Researcher: The target is a sensory transduction regulator from Ekhidna, possibly a single domain of it.

Target sequence: MNYRKFSQNFAKEIGGEFREYDDTQSVIIVPLKDGRFQTVTGHIVEHSGYKREVVHLKSKVCKLTYDIPYLDCLEASKEYPYTKFIVEDGFLKVEAINFLVNLKDKMVKEMILEIAQHADDWELKITGKDIH

Starting minibinder sequence: QKLTPEEVAEFKRRAREAIEANAGSFDKALEEGVKELVFAGLTAFQIGVIIYDVYLQLHKEGKITKEEFDEATDTQTIRENIRKGRAIKAALS

Backbone model:
Amino acid sequence: MNYRKFSQNFAKEIGGEFREYDDTQSVIIVPLKDGRFQTVTGHIVEHSGYKREVVHLKSKVCKLTYDIPYLDCLEASKEYPYTKFIVEDGFLKVEAINFLVNLKDKMVKEMILEIAQHADDWELKITGKDIH
Amino acid sequence: QKLTPEEVAEFKRRAREAIEANAGSFDKALEEGVKELVFAGLTAFQIGVIIYDVYLQLHKEGKITKEEFDEATDTQTIRENIRKGRAIKAALS
Repeated sequence: MNYRKFSQNFAKEIGGEFREYDDTQSVIIVPLKDGRFQTVTGHIVEHSGYKREVVHLKSKVCKLTYDIPYLDCLEASKEYPYTKFIVEDGFLKVEAINFLVNLKDKMVKEMILEIAQHADDWELKITGKDIH
Repeated sequence: QKLTPEEVAEFKRRAREAIEANAGSFDKALEEGVKELVFAGLTAFQIGVIIYDVYLQLHKEGKITKEEFDEATDTQTIRENIRKGRAIKAALS
């Protein structure tokens, strides 16, 4: 699949926006319920071990603190077919990875929407803050 | 309610003007840029897109660091500033 062209079209389909950060990374700004939104980054890179292109889909959950409920995050991962929690660059994030050759349009649509909703849900849950 | 391209361009201009007027403080610049859009009645999604676009352009022009861009476009950071702007708007009504 051509991920860049797919992402441009899909962002339009869901009423979101597509942006390129640089030559290697793109972003879909995903509208969520109640006027909320979440960003999902996409990065296509060759996996060093398998020597095949993978797509990394990621969304930030929150900055890392010592209060992160890592066990709850691990338990929650059982409920999400595509996404897992990761720690990267001082943030808790959610990520879905797959080989580019395995991706189907419907699968990538589900991955992007799951990541956006999952990141938003857990940002609210972990920060205890709500934005009321 | 969808904005016209002309409206989007105007809101980008207004937000960028507020941000650059406060360039001596990253936190204040972001607060004022977001407040401008909140007072204009934009949705959180519309504000998020406009702020993303303004800060991406500022970064590409070399006016902010990658770290400043990443912080300004962080979803939680934008939502906190929207909340601040909405609280101020509500207090004036």

Modeller: All structures and binding effects here are computed predictions, not experimental measurements.

Researcher: Is I78L in the binder an upgrade?

Modeller: No, it is predicted to be more of a sidegrade. Either side chain rests against target F37 from helix 5, suggesting that both hydrophobic shapes fit. A backbone hydrogen bond between binder F45 and target G35 disappears. The starting design remains the parent sequence, on which the next round builds.

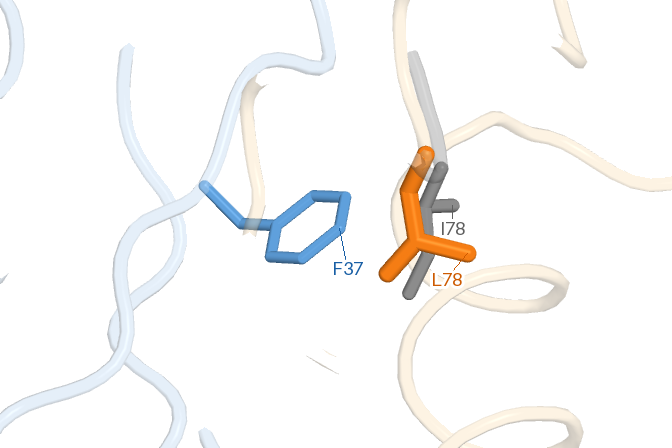
I78L beside target F37, with the old side chain gray, the new one orange and target residues blue. In every panel, a dashed line is a polar contact in that particular model; the text counts only contacts that most of the models share.

Researcher: Which direction does the affinity move with V49I?

Modeller: Downward, in the prediction, so valine stays. It sits on helix 3 against target E17 and I29. Isoleucine's extra carbon may crowd that spot, but the variant cannot be placed reliably, so its contacts are unknown.

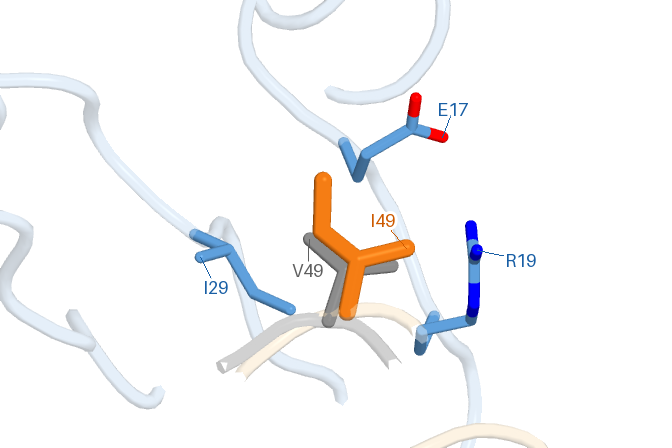
V49I with target E17, R19 and I29.

Researcher: How does A44P with F45R compare with the parent sequence?

Modeller: Its predicted affinity falls far short. On helix 3, binder A44 only grazes target G35 and F37, while binder F45 nestles among target G16, I29, P31 and F37. No dependable complex emerges for the variant. Proline could disturb the helix and arginine could spoil the nonpolar packing, but this round cannot separate them.

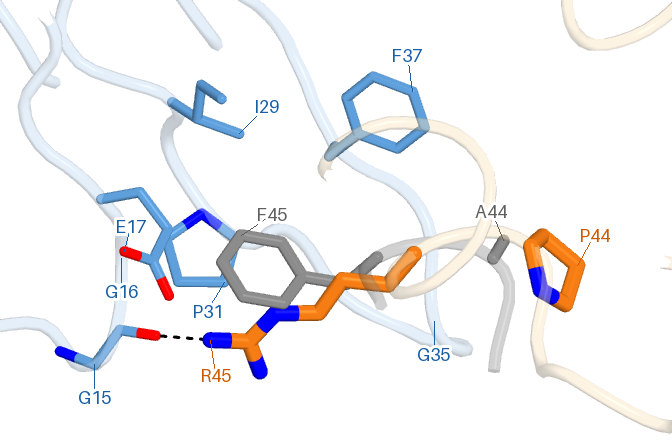
A44P and F45R with target G16, I29, P31, G35 and F37.

Researcher: Is A44I an upgrade?

Modeller: No, a predicted sidegrade, and it is not kept. Isoleucine lies against target G35 and F37, which alanine hardly reaches, but binder F45 loses its backbone hydrogen bond to G35. The extra packing brings no evident net benefit.

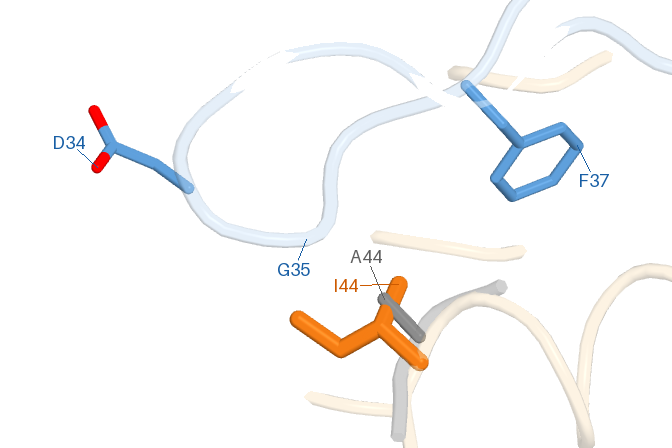
A44I with target D34, G35 and F37.

Researcher: Which way does affinity go with F45R alone?

Modeller: Steeply downward, as modelled, with no trustworthy bound arrangement. A charged, flexible side chain probably cannot replace the ring against target I29, P31 and F37. This substitution suffices for a large loss without A44P, whose own effect remains unknown.

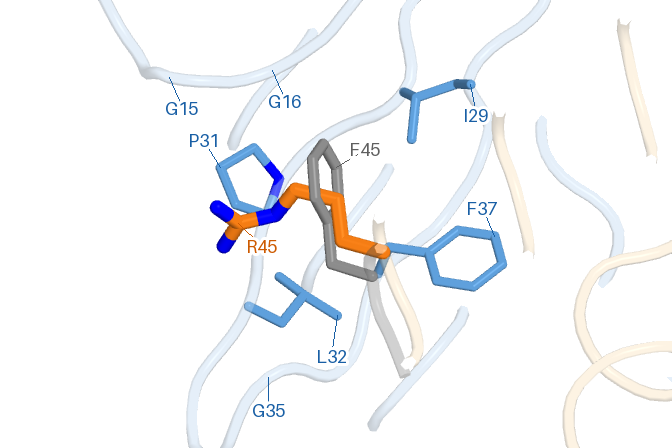
F45R with target G16, I29, P31 and F37.

Researcher: How does E80Y measure up against the parent sequence?

Modeller: It falls short in predicted affinity. Binder E80, on helix 5, just brushes target K129, and the tyrosine variant's placement is uncertain. Losing a loose charge attraction could matter, but so faint a contact does not really explain the result.

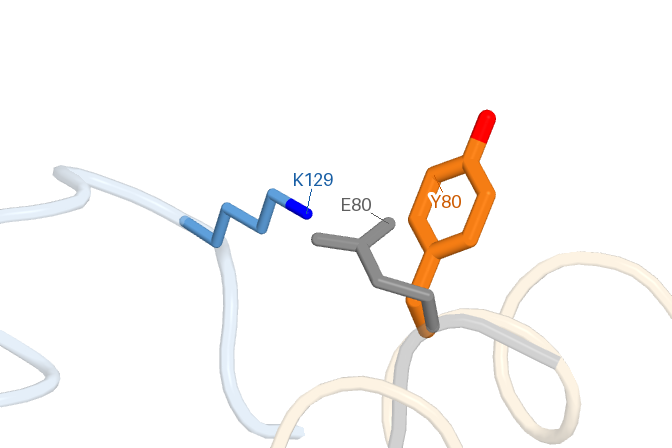
E80Y with target K129.

Researcher: Is D53E together with K66M an upgrade?

Modeller: No, a large predicted downgrade. Binder D53 on helix 3 forms a salt bridge with target R19, and binder K66 on helix 4 leans on target Y21. The variant has no reliable docking. Glutamate keeps the charge but may be too long for that bridge, though the methionine could equally be responsible.

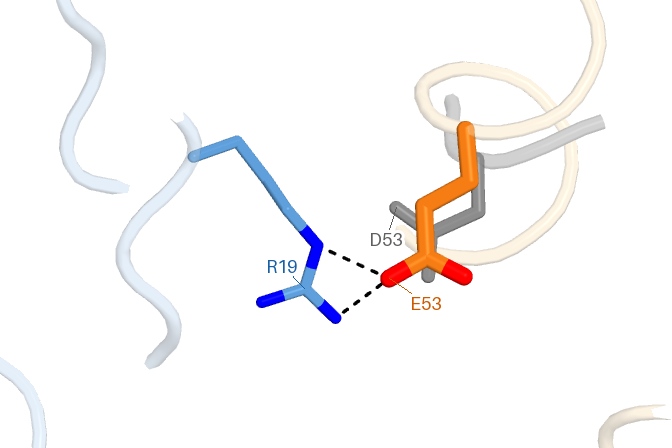
D53E with target R19.

Researcher: Where does affinity move with D53I plus D74T?

Modeller: Downward, by prediction, and the new contacts are unresolved. Isoleucine cannot form the salt bridge to target R19, while binder D74, in a loop, only skims target K60. The missing bridge is a plausible cause, but neither substitution is isolated here.

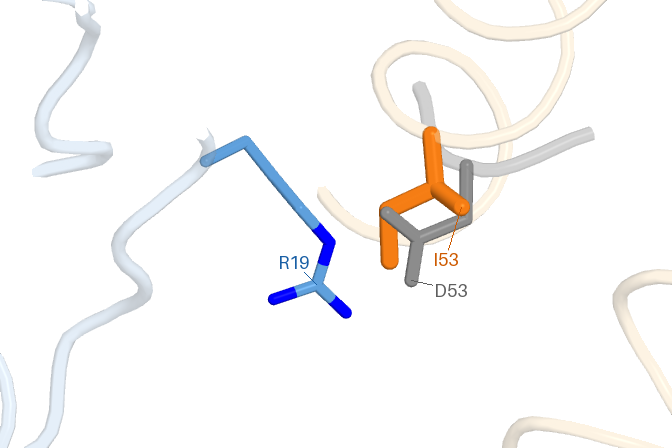
D53I with target R19.

Researcher: How does Q76E compare with the parent sequence?

Modeller: It matches closely in predicted affinity and is not carried forward. Glutamine on helix 5 touches target E123. Glutamate keeps that contact, adds packing and a hydrogen bond with target Y66, and makes a backbone hydrogen bond to E123. Its negative charge near E123 may offset those gains, and binder F45 also loses its bond to target G35.

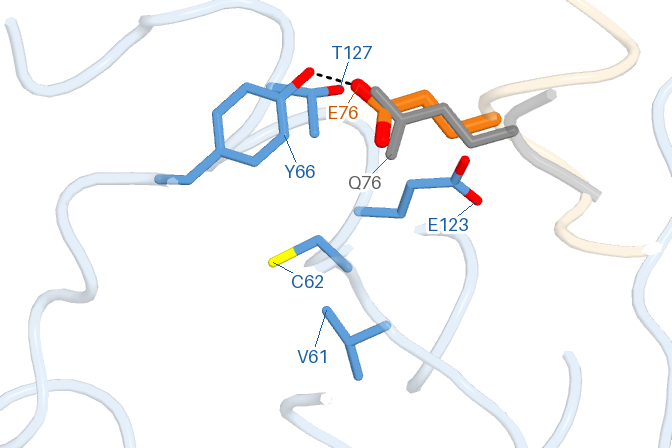
Q76E with target Y66, E123 and T127.

Researcher: Is F45V an upgrade?

Modeller: No, a severe downgrade in the prediction, leaving no credible bound structure. Valine is nonpolar but probably too small to span the target patch from G16 and I29 to P31 and F37. Taken with F45R, this suggests the position needs both hydrophobicity and a broad surface.

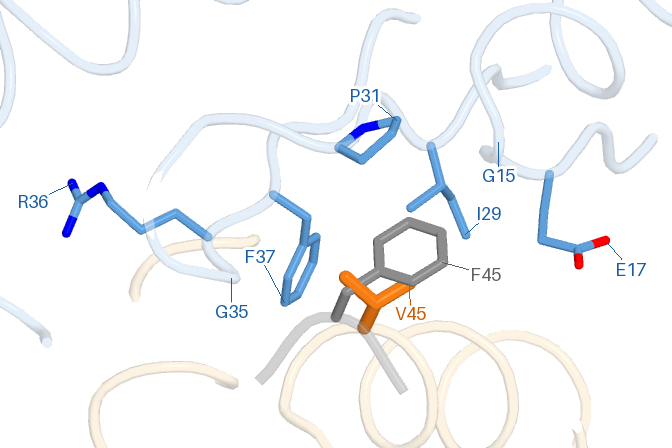
F45V with target I29, P31, G35 and F37.

Researcher: Which direction does affinity take with T75P?

Modeller: Sharply upward, as computed, and this becomes the parent sequence. Threonine sits against target F37 and Q38 and hydrogen-bonds to Q38. Proline keeps the packing without that bond, and the backbone bond from binder F45 to target G35 goes too. The contacts alone do not explain the gain. Position 75 begins helix 5, where proline's rigid ring may hold the backbone in a shape suited to binding.

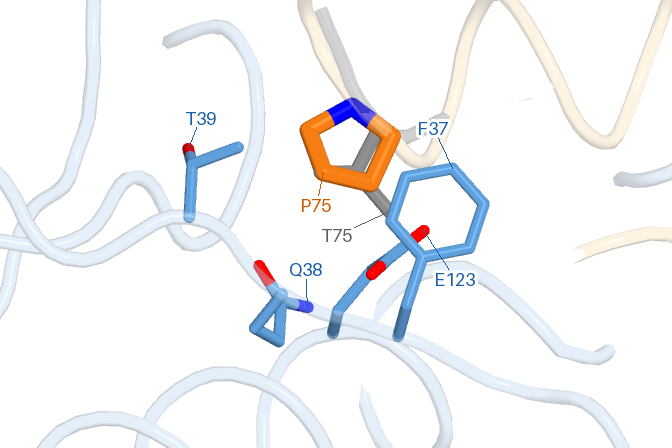
T75P with target F37, Q38, T39 and E123.

Researcher: How does adding A44N compare with that parent sequence?

Modeller: It outperforms it in predicted affinity and is carried forward. Like alanine, asparagine makes only glancing contact with target G35 and F37, so the contacts offer no explanation. A polar side chain may simply suit this edge of the interface.

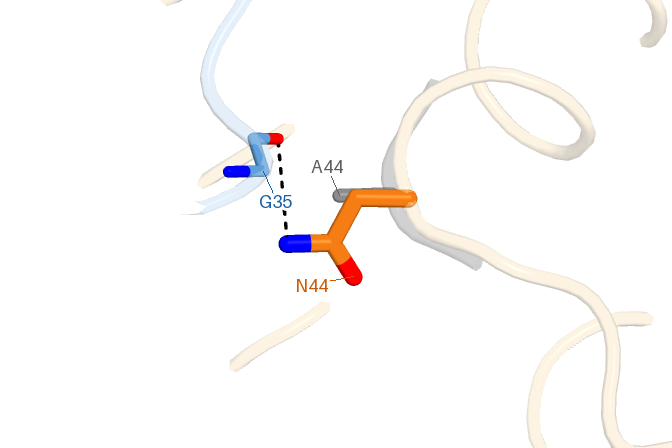
A44N with target G35.

Researcher: Is Y52F with Q76A an upgrade?

Modeller: Yes, a predicted upgrade, and both join the parent sequence. On helix 3, phenylalanine keeps tyrosine's contacts with target R19, V27 and I29 and adds target Y21 and T39, perhaps settling better without the hydroxyl. Alanine at binder position 76 retains target E123 but gives up target T127.

Elsewhere, binder K66 gains a salt bridge to target D89, although binder D70 also brings a like charge near D89. Binder D74 now rests on target K60, and binder P75 loses touch with target T39. Neither substitution can take the credit alone.

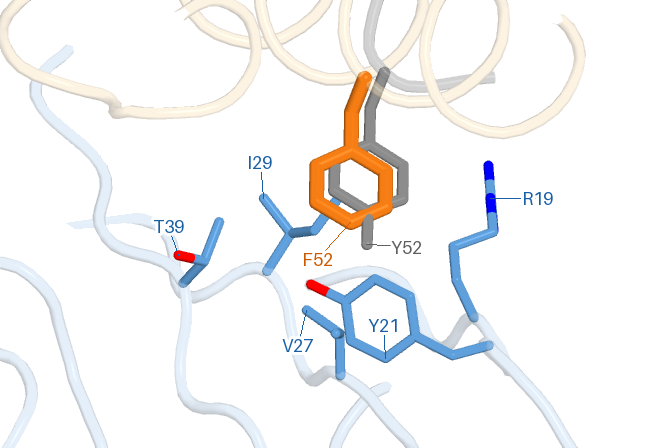
Y52F with target R19, Y21, V27, I29 and T39.

Researcher: Which way does affinity move with D53L?

Modeller: Far downward, in the model, so aspartate stays. Leucine still lies against target R19, now joined by binder L56, but cannot pair with its charge. Binder F45 also loses target E17, binder F52 loses target T39, and binder K66 loses its bridge to target D89. Packing apparently cannot replace the short acidic side chain, which fits both earlier rounds that alter D53.

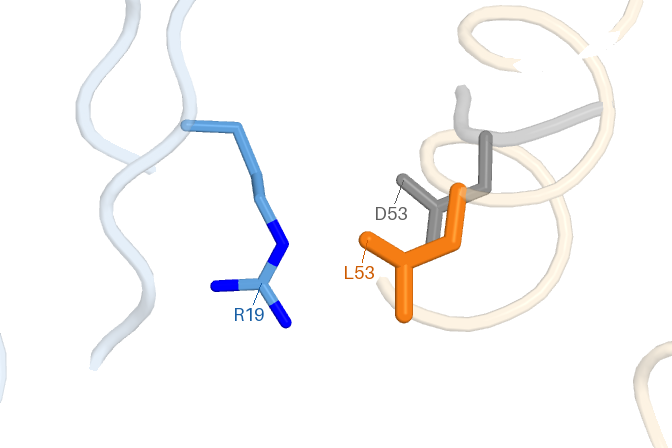
D53L with target R19.

Researcher: How does K60W compare with the parent sequence?

Modeller: The predicted affinities are closely matched, so lysine stays. From helix 3, it hydrogen-bonds to the backbone of target E20 and lies against target Y21. Tryptophan bonds to the Y21 backbone instead. Binder H59 gains packing and a hydrogen bond with Y21, and binder N44 settles against target G35, but binder K66 loses its bridge to target D89. These exchanges seem to cancel.

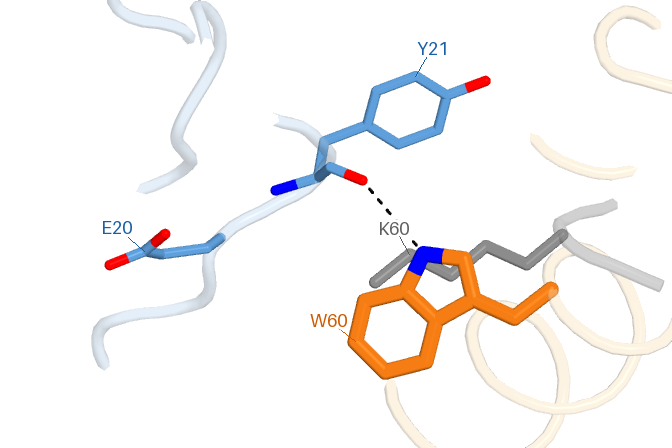
K60W with target E20 and Y21.

Researcher: Is T77S an upgrade?

Modeller: No, a sidegrade by prediction, and it is not kept. Threonine on helix 5 scarcely reaches target K63, and serine makes no lasting target contact, so the missing methyl group probably matters little.

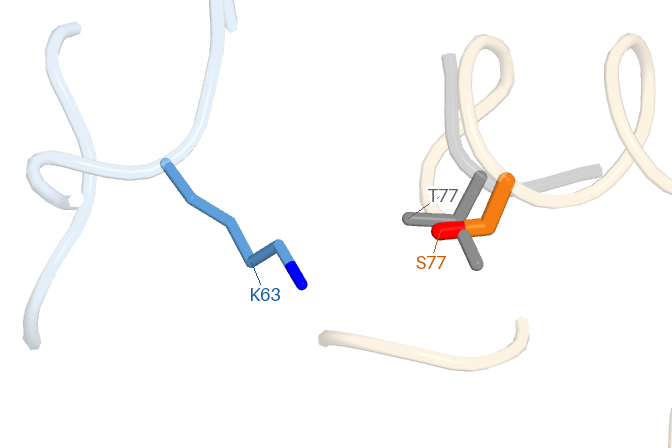
T77S with target K63.

Researcher: Which design comes out best overall?

Modeller: The one carrying A44N, Y52F, T75P and Q76A. It is predicted to bind far better than the start, with a confidently modelled interface.

Final sequence: QKLTPEEVAEFKRRAREAIEANAGSFDKALEEGVKELVFAGLTNFQIGVIIFDVYLQLHKEGKITKEEFDEATDPATIRENIRKGRAIKAALS

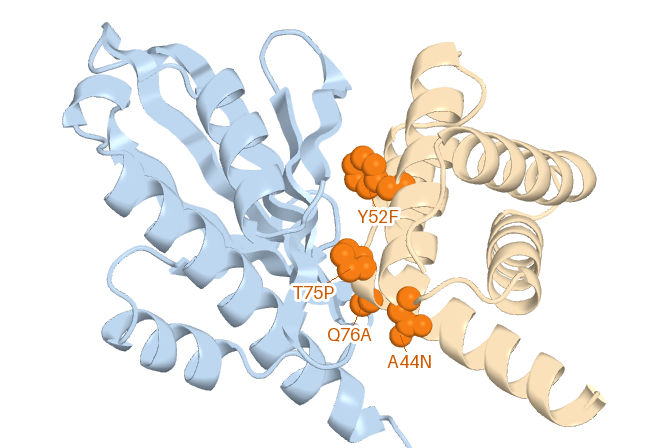
The whole final complex, with the target pale blue, the binder pale orange and side chains that differ from the start as orange spheres.

Researcher: What does this target want from a binder?

Modeller: The predictions favor nonpolar packing on its strands, flanked by matched charges. On binder helix 3, that means a broad aromatic F45 over target I29, P31 and F37, a compact V49 beside I29, and a short, acidic D53 paired with target R19. Binder F52 covers target V27 and its neighbors, though its benefit is seen only together with A76.

On helix 5, they favor a rigid P75 against target F37 and Q38, the largest predicted gain, and isoleucine or leucine at 78. Binder R79 forms salt bridges with target D120 and E123, while binder K66 and E71 on helix 4 pair with target D89 and K63, respectively. No round isolates those side chains.

At the binder's margins, asparagine is preferred at 44, while W60 and S77 make little difference. The predictions argue against arginine or valine at 45, isoleucine at 49, tyrosine at 80, and trading the charge at 53 for hydrophobic bulk. They do not reward extra contacts or hydrogen bonds for their own sake.